# A minibinder at the surface of a nematode SXP/RAL-2 protein

The target was an SXP/RAL-2 family protein from Strongyloidea nematodes, containing an Ani s 5-like cation-binding domain.

Target sequence: MIKMFRGYSLLFQLNITEKGELVSFLSDWYNGRIKKPENKAEIVELIKEKLPTVYEKIDNLNTTFYGKFLQLKPETQELLRSWRDKAVSLEGETPAESAAKRLQFLRDVALSVQTMNNETKEDIRSQFPTAVNLTEGFGFTVLTTMAMIVQKIMESFRAIGTTIATPQDCAVPLD

Starting minibinder, 71 residues: DDDDEDGETALGIFFFDNDDDGSWLLIVLIAYKLKKGLRVNVFIFPQDPNGKQTFIPKTETFSNAQLAEGQ

The two are predicted to dock like this:
């Protein structure tokens, strides 16, 4: 469930409660008070337990998405469906390559929203204003910077060319 | 230091796994908007094969010029 796209929907307008939950969660993790999750399902349950307000926001978005999607014009719906189909089809030969393809696709979609004709953009904005705002100004800067950082991290693991998943010595040059 | 915080905060959560061996990697980024650029706290959470929790915290700061070049 946790993918970059879904996680990104939480990025803006964190209220004081959500920020407090996040700080507490990271503190607990840093101090070893959190039982290590071993799979996706355990990660989801950890977020539900430790970040309940953030989890509720994600769940609400998932629940209301289809109803909002149906309010879009048919041509806009077709565009979003084509993006979904493309995203589902993206795979590389390695996990790092798959991540790079999905991150690049996310950046391509964000650029497409930023540069598309105004009628389609305003149609999307009418139902998903946060998504369009994330493709403009600070939101776009954050999106592209985070994608770059994550891509460099994943490339560091691939460049080592190992099955070792121990990045304690990960030297990702972010400057 | 001349960097001023605008109060805008963005969270990015990135999870990657390898179905073949069950390994995974969780990356959490927290971005703070500055008047002169962007500060990003980076937290890398690898699956520890020895059962220990590990993470690699790092702080990166980007000037407005660096951000423009990276777009």
């Amino acid at each position: 469930m946790i993918k970059m796209f879904r996680g990104y929907s939480l990025l803006f307008q964190l209220n004081i409660t959500e920020k407090g939950e996040l700080v507490s969660f990271l503190s607990d993790w840093y101090n070893g008070r959190i039982k290590k999750p071993e799979n996706k399902a355990e990660i989801v349950e950890l977020i539900k337990e430790k970040l309940p307000t953030v989890y509720e926001k994600i769940d609400n978005l998932n629940t209301t998405f289809y109803g909002k999607f149906l309010q879009l014009k048919p041509e806009t719906q077709e565009l979003l469906r084509s993006w979904r189909d493309k995203a589902v089809s993206l795979e590389g030969e390695t996990p790092a390559e798959s991540a790079a393809k999905r991150l690049q696709f996310l950046r391509d979609v964000a650029l497409s929203v930023q540069t598309m004709n105004n009628e389609t953009k305003e149609d999307i904005r009418s139902q998903f204003p946060t998504a369009v705002n994330l493709t403009e100004g600070f939101g776009f800067t954050v999106l592209t910077t985070m994608a770059m950082i994550v891509q460099k991290i994943m490339e560091s693991f691939r460049a080592i060319g190992t099955t070792i998943a121990t990045p304690q010595d990960c030297a990702v040059p972010l400057d | 230091d001349d960097d001023d915080e605008d109060g805008e905060t963005a969270l990015g959560i990135f999870f990657f796994d390898n179905d073949d061996d069950g390994s995974w990697l969780l990356i959490v980024l927290i971005a703070y908007k500055l008047k002169k650029g962007l500060r990003v706290n980076v937290f890398i959470f690898p699956q520890d094969p020895n059962g220990k929790q590990t993470f690699i915290p790092k702080t990166e700061t980007f000037s407005n010029a660096q951000l423009a070049e990276g777009q």

The site on the target comprised a strand from R6 to Q13, a helical face bearing L22, L26 and W29, a loop around P37, and a largely nonpolar helical stretch from F138 to F157. The binder met it with four strands and a helix.

All structures and binding outcomes here were computed, not measured. Each trial mutated the reference, meaning the best binder up to that point, and was compared with it.

## 1. E8→K

With E8→K, computed binding went down. The loop glutamate had rested against target F138, while the lysine variant could not be placed reliably. That contact alone did not explain the cost of reversing the charge.

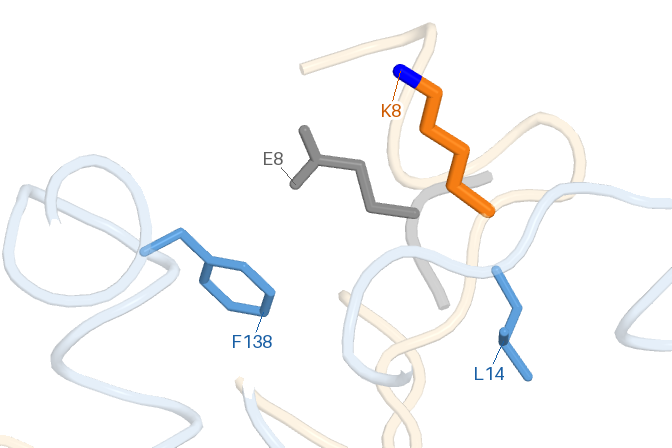
E8→K near target L14 and F138, with the old side chain gray, the new one orange and target residues blue. Throughout, dashed lines are the polar contacts of just the one model drawn; only those that persist from model to model count as bonds in the text.

## 2. K33→M

The mutation K33→M sent computed binding sharply down. In the second strand, lysine had lain against target F138, and methionine left the binding mode uncertain. Methionine can also pack on aromatic rings, so that contact offered no clear explanation.

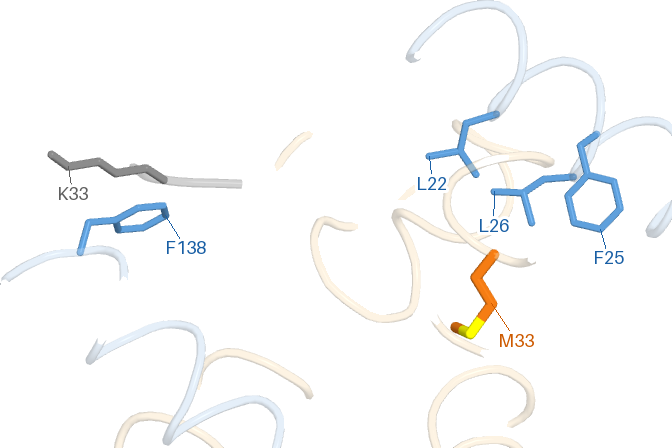
K33→M overlaid on the reference pose, with target L22, F25, L26 and F138.

## 3. A31→E

Computed binding fell steeply with A31→E. This second-strand alanine had fitted against target V142, and no dependable complex emerged after the change. A longer, charged side chain was probably hard to bury against a nonpolar surface.

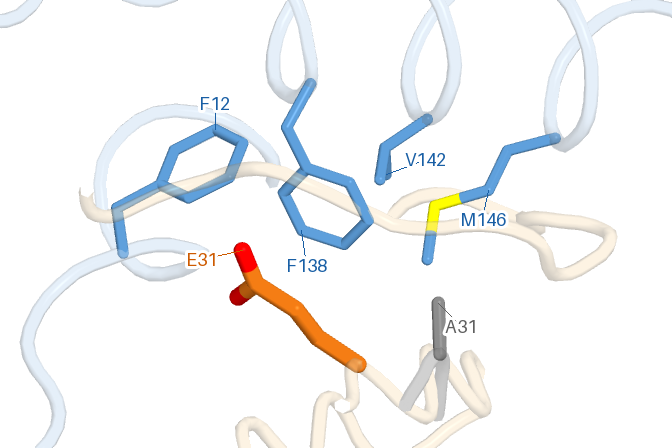
A31→E overlaid on the reference pose, with target F12, F138, V142 and M146.

## 4. F14→Y and L67→N

Together, F14→Y and L67→N drove computed binding far down. Binder F14, in the first strand, had contacted target V150, and helical L67 had met target T141. The variant had no trustworthy placement. Both mutations added polarity at packing positions, and either could have been responsible.

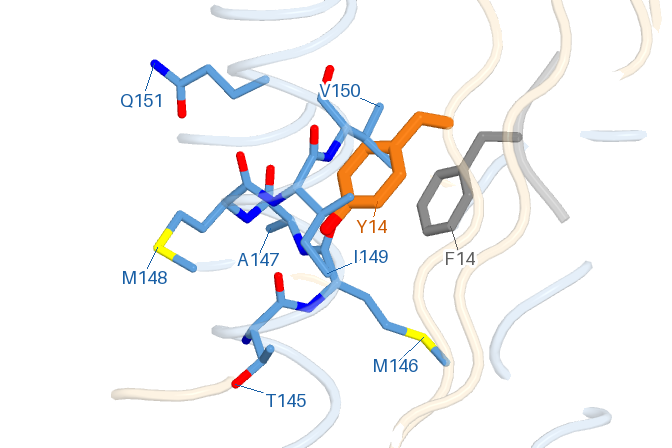
F14→Y overlaid on the reference pose, with target T145 through Q151.

## 5. V42→I and K58→E

Pairing V42→I with K58→E lowered computed binding. Third-strand V42 had touched target I149 and L174, and fourth-strand K58 had also reached L174. With the variant's position unresolved, the effects of added bulk and reversed charge could not be separated.

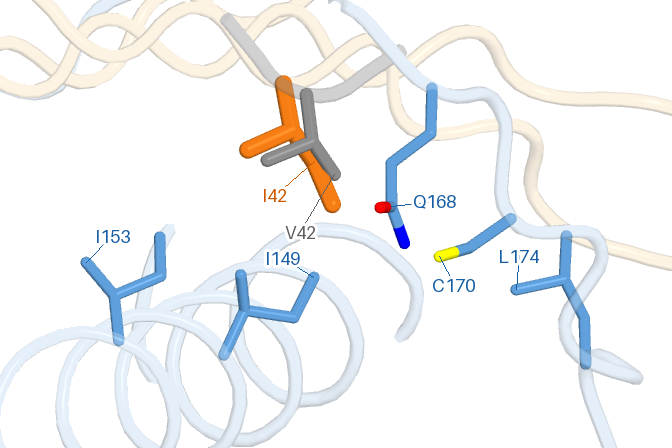
V42→I with target I149, I153 and L174.

## 6. E8→S and I44→R

After E8→S and I44→R, computed binding dropped heavily, and no convincing arrangement was predicted. Binder E8 had contacted target F138, while third-strand I44 had leaned on target I153. Putting a charge into that hydrocarbon contact was a plausible cause, though it was not tested alone. The starting design remained the reference.

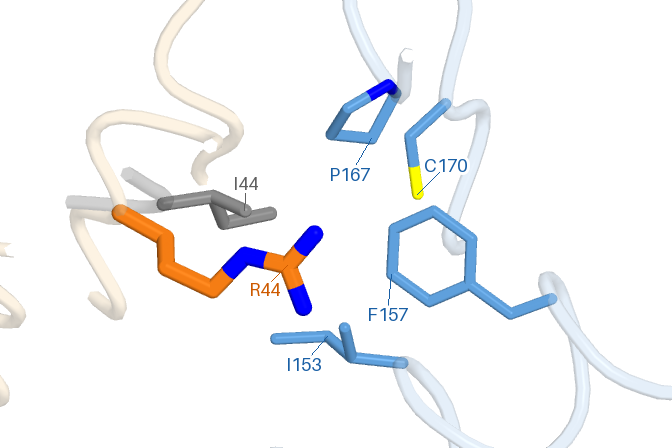
I44→R overlaid on the reference pose, with target I153, F157, P167 and C170.

## 7. A10→Y

With A10→Y, computed binding went up greatly, and the variant became the reference. The first-strand alanine had touched target L11, whereas tyrosine reached target Q13, F138 and V142. It probably filled space between the target's strand and helix that a methyl group left open.

Elsewhere, binder L67 gained contact with target F138, while binder V42 parted from target I149 and binder D48 lost its backbone hydrogen bond to target K36.

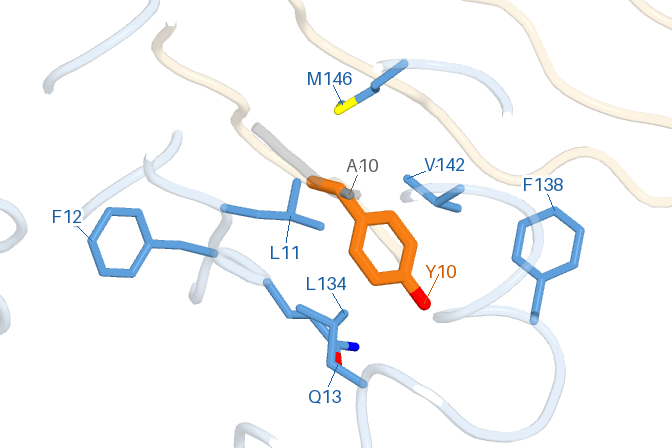
A10→Y among target L11, Q13, F138 and V142.

## 8. D17→G

Computed binding was essentially unchanged by D17→G, which was not kept. Both residues made a backbone hydrogen bond from the first strand to target R6, although binder L11 lost contact with target L22. Backbone pairing needs no side chain, which may explain the tolerance.

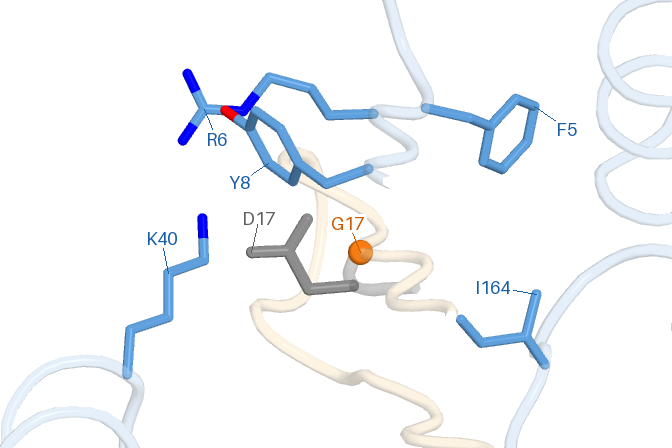
D17→G near target R6, Y8 and K40.

## 9. L11→K

L11→K brought a large fall in computed binding. This first-strand leucine had paired its backbone with target F12 and nestled among target L14, L22 and V54. The lysine variant found no reliable fit, probably because that nonpolar cluster could not compensate for burying a charge.

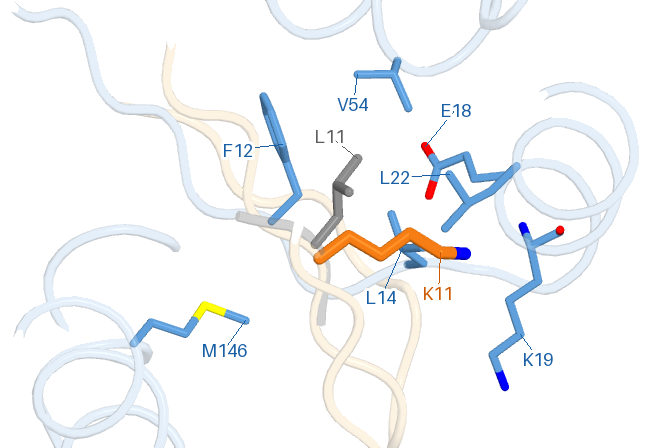
L11→K overlaid on the reference pose, with target F12, L14, L22 and V54.

## 10. G70→I

Computed binding rose with G70→I, which was carried forward. Glycine in the binder's helix had made no lasting target contact, but isoleucine settled against target T145 and M148. The added nonpolar surface probably helped, and replacing glycine may also have steadied the helix. Among other shifts, binder L67 gained target T145, while binder F55 lost target Y30.

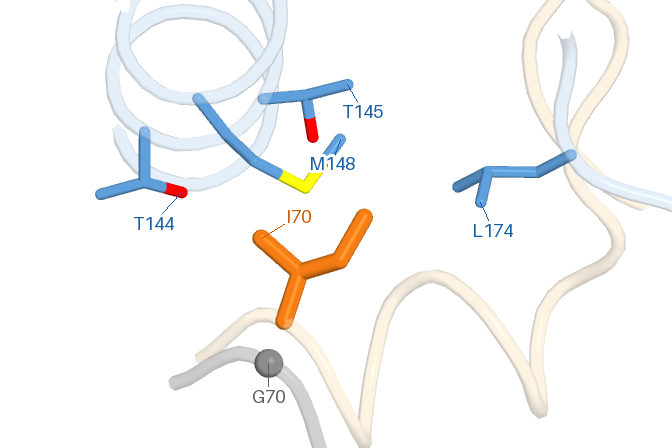
G70→I beside target T144, T145 and M148.

## 11. Q66→R and I70→S

Combining Q66→R and I70→S took computed binding far down. Both lay in the binder's helix. Arginine only grazed target P173, where glutamine had had no steady partner, and serine gave up the packing on target T145 and M148. The whole binder also shifted. The loss fitted a preference for nonpolar bulk at position 70, although arginine may have contributed.

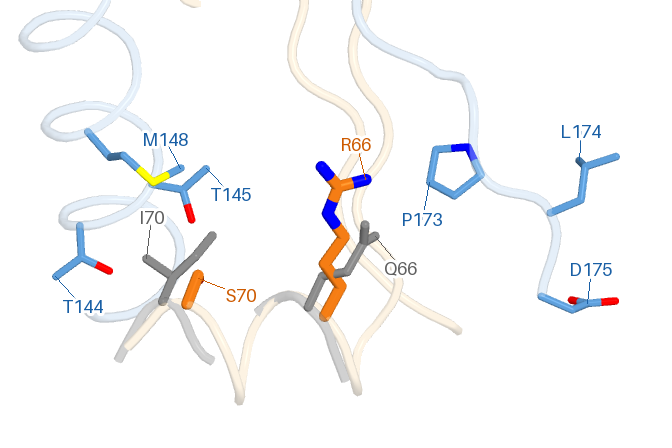
Q66→R and I70→S with target T145, M148 and P173.

## 12. Q53→L and F62→W

Computed binding declined with Q53→L and F62→W, both in the fourth strand. Leucine traded a hydrogen bond to the backbone of target P37 for packing against target P37, E38 and I43. Tryptophan kept phenylalanine's contacts with target T145, M148 and I149 but lost L174. Either exchange might have caused the decline.

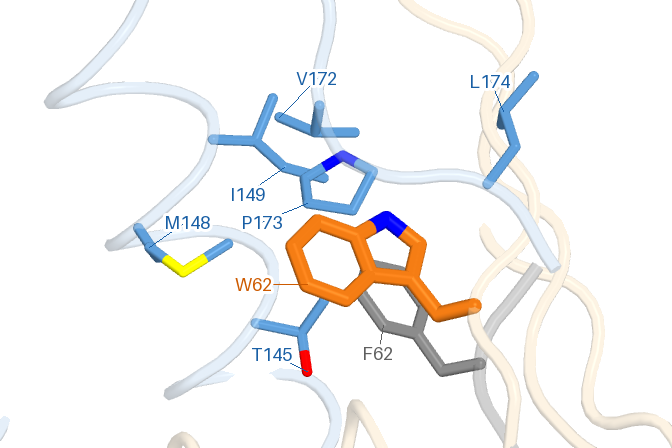
F62→W beside target T145, M148, I149 and L174.

## 13. Y32→T and P46→Y

Together, Y32→T and P46→Y raised computed binding, and both entered the reference. Second-strand position 32 went from having no persistent contact to brushing target K19. In the third strand, tyrosine met target F157, as proline had.

Binder L11 and L26 gained packing on target L22 and W29, respectively, and binder W24 gained a hydrogen bond to the backbone of target E38. Losses included the salt bridge from binder D17 to target K40. Aromatic packing or a wider adjustment may have helped, but neither mutation could be credited alone.

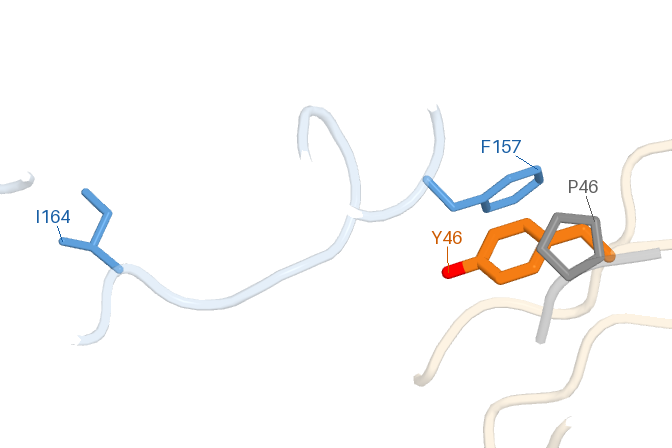
P46→Y with target F157 and I164.

## 14. G37→S

G37→S left computed binding about level and was not retained. The third-strand glycine had only skimmed target F138, and serine made no consistent contact, so little seemed to be at stake.

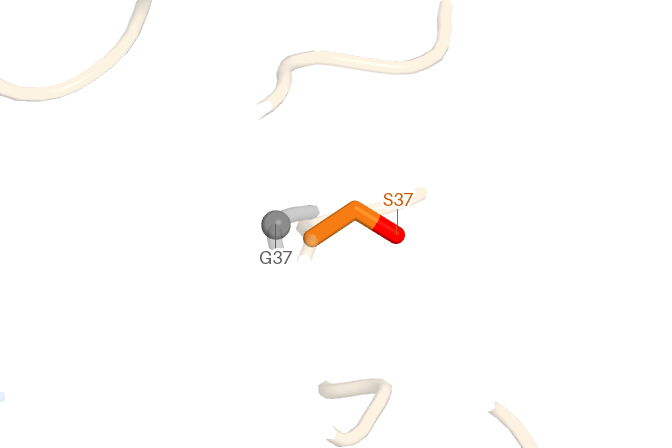
G37→S, with no target residue near enough to be drawn.

## 15. Q47→Y

Computed binding went down with Q47→Y. The third-strand glutamine had packed against target E38 and hydrogen-bonded to its backbone. Tyrosine touched target P37 and E38 but bonded to the backbone of P37 instead. The contacts that binder L11, W24 and L26 had gained in trial 13 disappeared, perhaps outweighing new ones such as binder L25 against target M154.

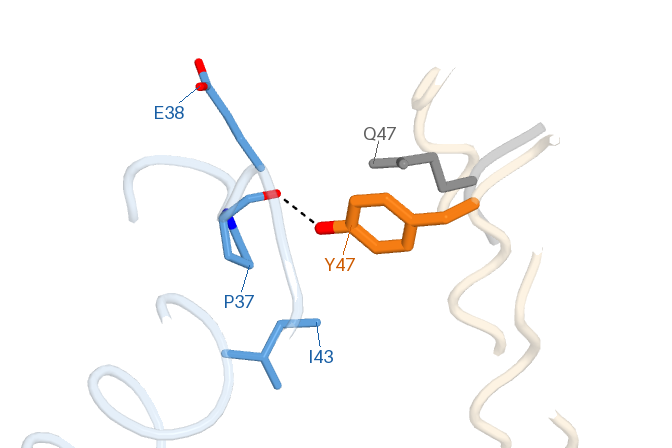
Q47→Y beside target P37, E38 and I43.

## 16. I13→V

After I13→V, computed binding held roughly steady, and the reference stood. The first-strand isoleucine had made a backbone hydrogen bond with target L10, whereas valine showed only glancing contact with target Y8 and L10. Both are branched residues that favor strands, which may have made them interchangeable.

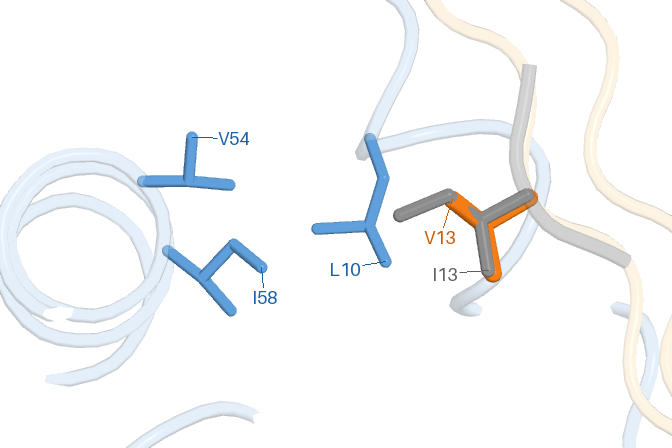
I13→V with target L10, V54 and I58.

## 17. Y10→V

Y10→V made little difference to computed binding, so tyrosine stayed. Valine lost the hydrogen bond to target Q13 and the packing on Q13 and F138, but kept target L134 and V142 and added M146. The earlier gain over alanine therefore probably reflected nonpolar filling more than a need for a ring or hydroxyl.

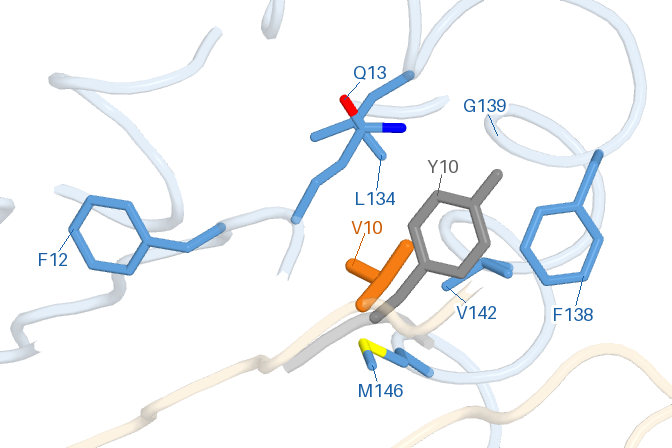
Y10→V among target Q13, L134, F138, V142 and M146.

## 18. F14→Y and W24→M

With F14→Y and W24→M, computed binding went down sharply. Tyrosine kept contact with target V150 but lost target S9. In the second strand, methionine still met target I43 but lacked tryptophan's hydrogen bond to the backbone of target E38. Binder D17 also lost its backbone pairing with target R6. The large drops here and in trial 4 cast suspicion on F14→Y, though neither trial isolated it.

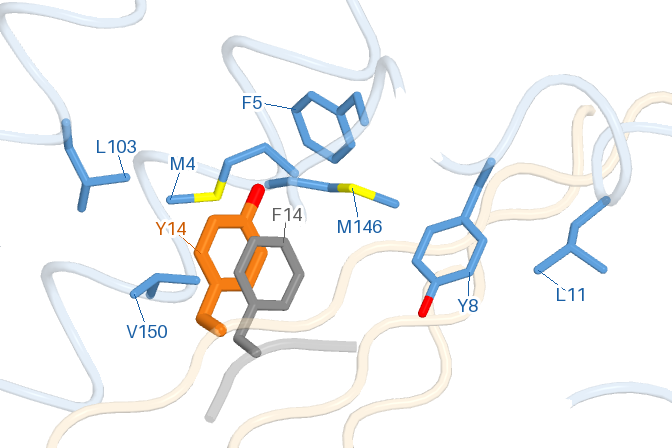
F14→Y with target Y8, L11, M146 and V150.

## What the target wants from a binder

The best design was that of trial 13. It carried A10→Y, Y32→T, P46→Y and G70→I, with computed binding far above the start and a confidently predicted interface.

Final sequence: DDDDEDGETYLGIFFFDNDDDGSWLLIVLIATKLKKGLRVNVFIFYQDPNGKQTFIPKTETFSNAQLAEIQ

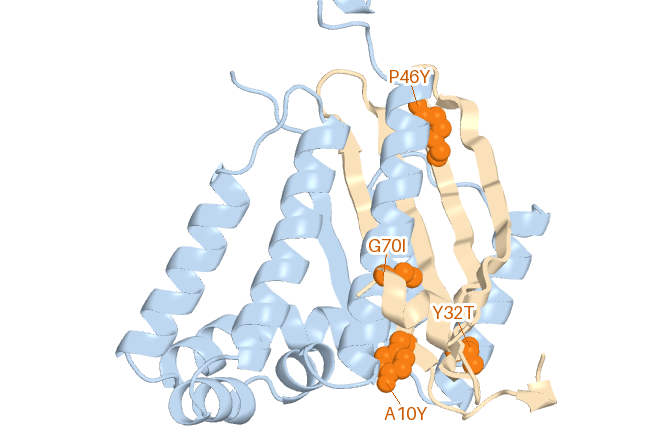
The final complex, with the target pale blue, the binder pale orange and side chains that differ from the start as orange spheres.

The predictions favored a binder whose first strand paired with the target's strand while nonpolar side chains covered the neighboring helices. Binder L11 sat against target L14, L22 and V54, binder F14 and F16 against target V150, binder I44 against target I153 and F157, and binder F62 against target T145, M148 and I149.

They also favored more bulk than alanine at binder position 10, where tyrosine and valine served about equally, and isoleucine at 70. Threonine at 32 and tyrosine at 46 were supported only as a pair. Along the target's P37–E38 loop, the preferred design used W24, Q47 and Q53 to donate hydrogen bonds to the backbone.

The clearest things to avoid in the binder were lysine at 11 and glutamate at 31, both charges at nonpolar contacts, and methionine at 33. Lysine at 8 and tyrosine at 47 also lowered computed binding. Added polarity at 14, 44, 67 or 70 looked unfavorable, but that evidence came only from paired mutations.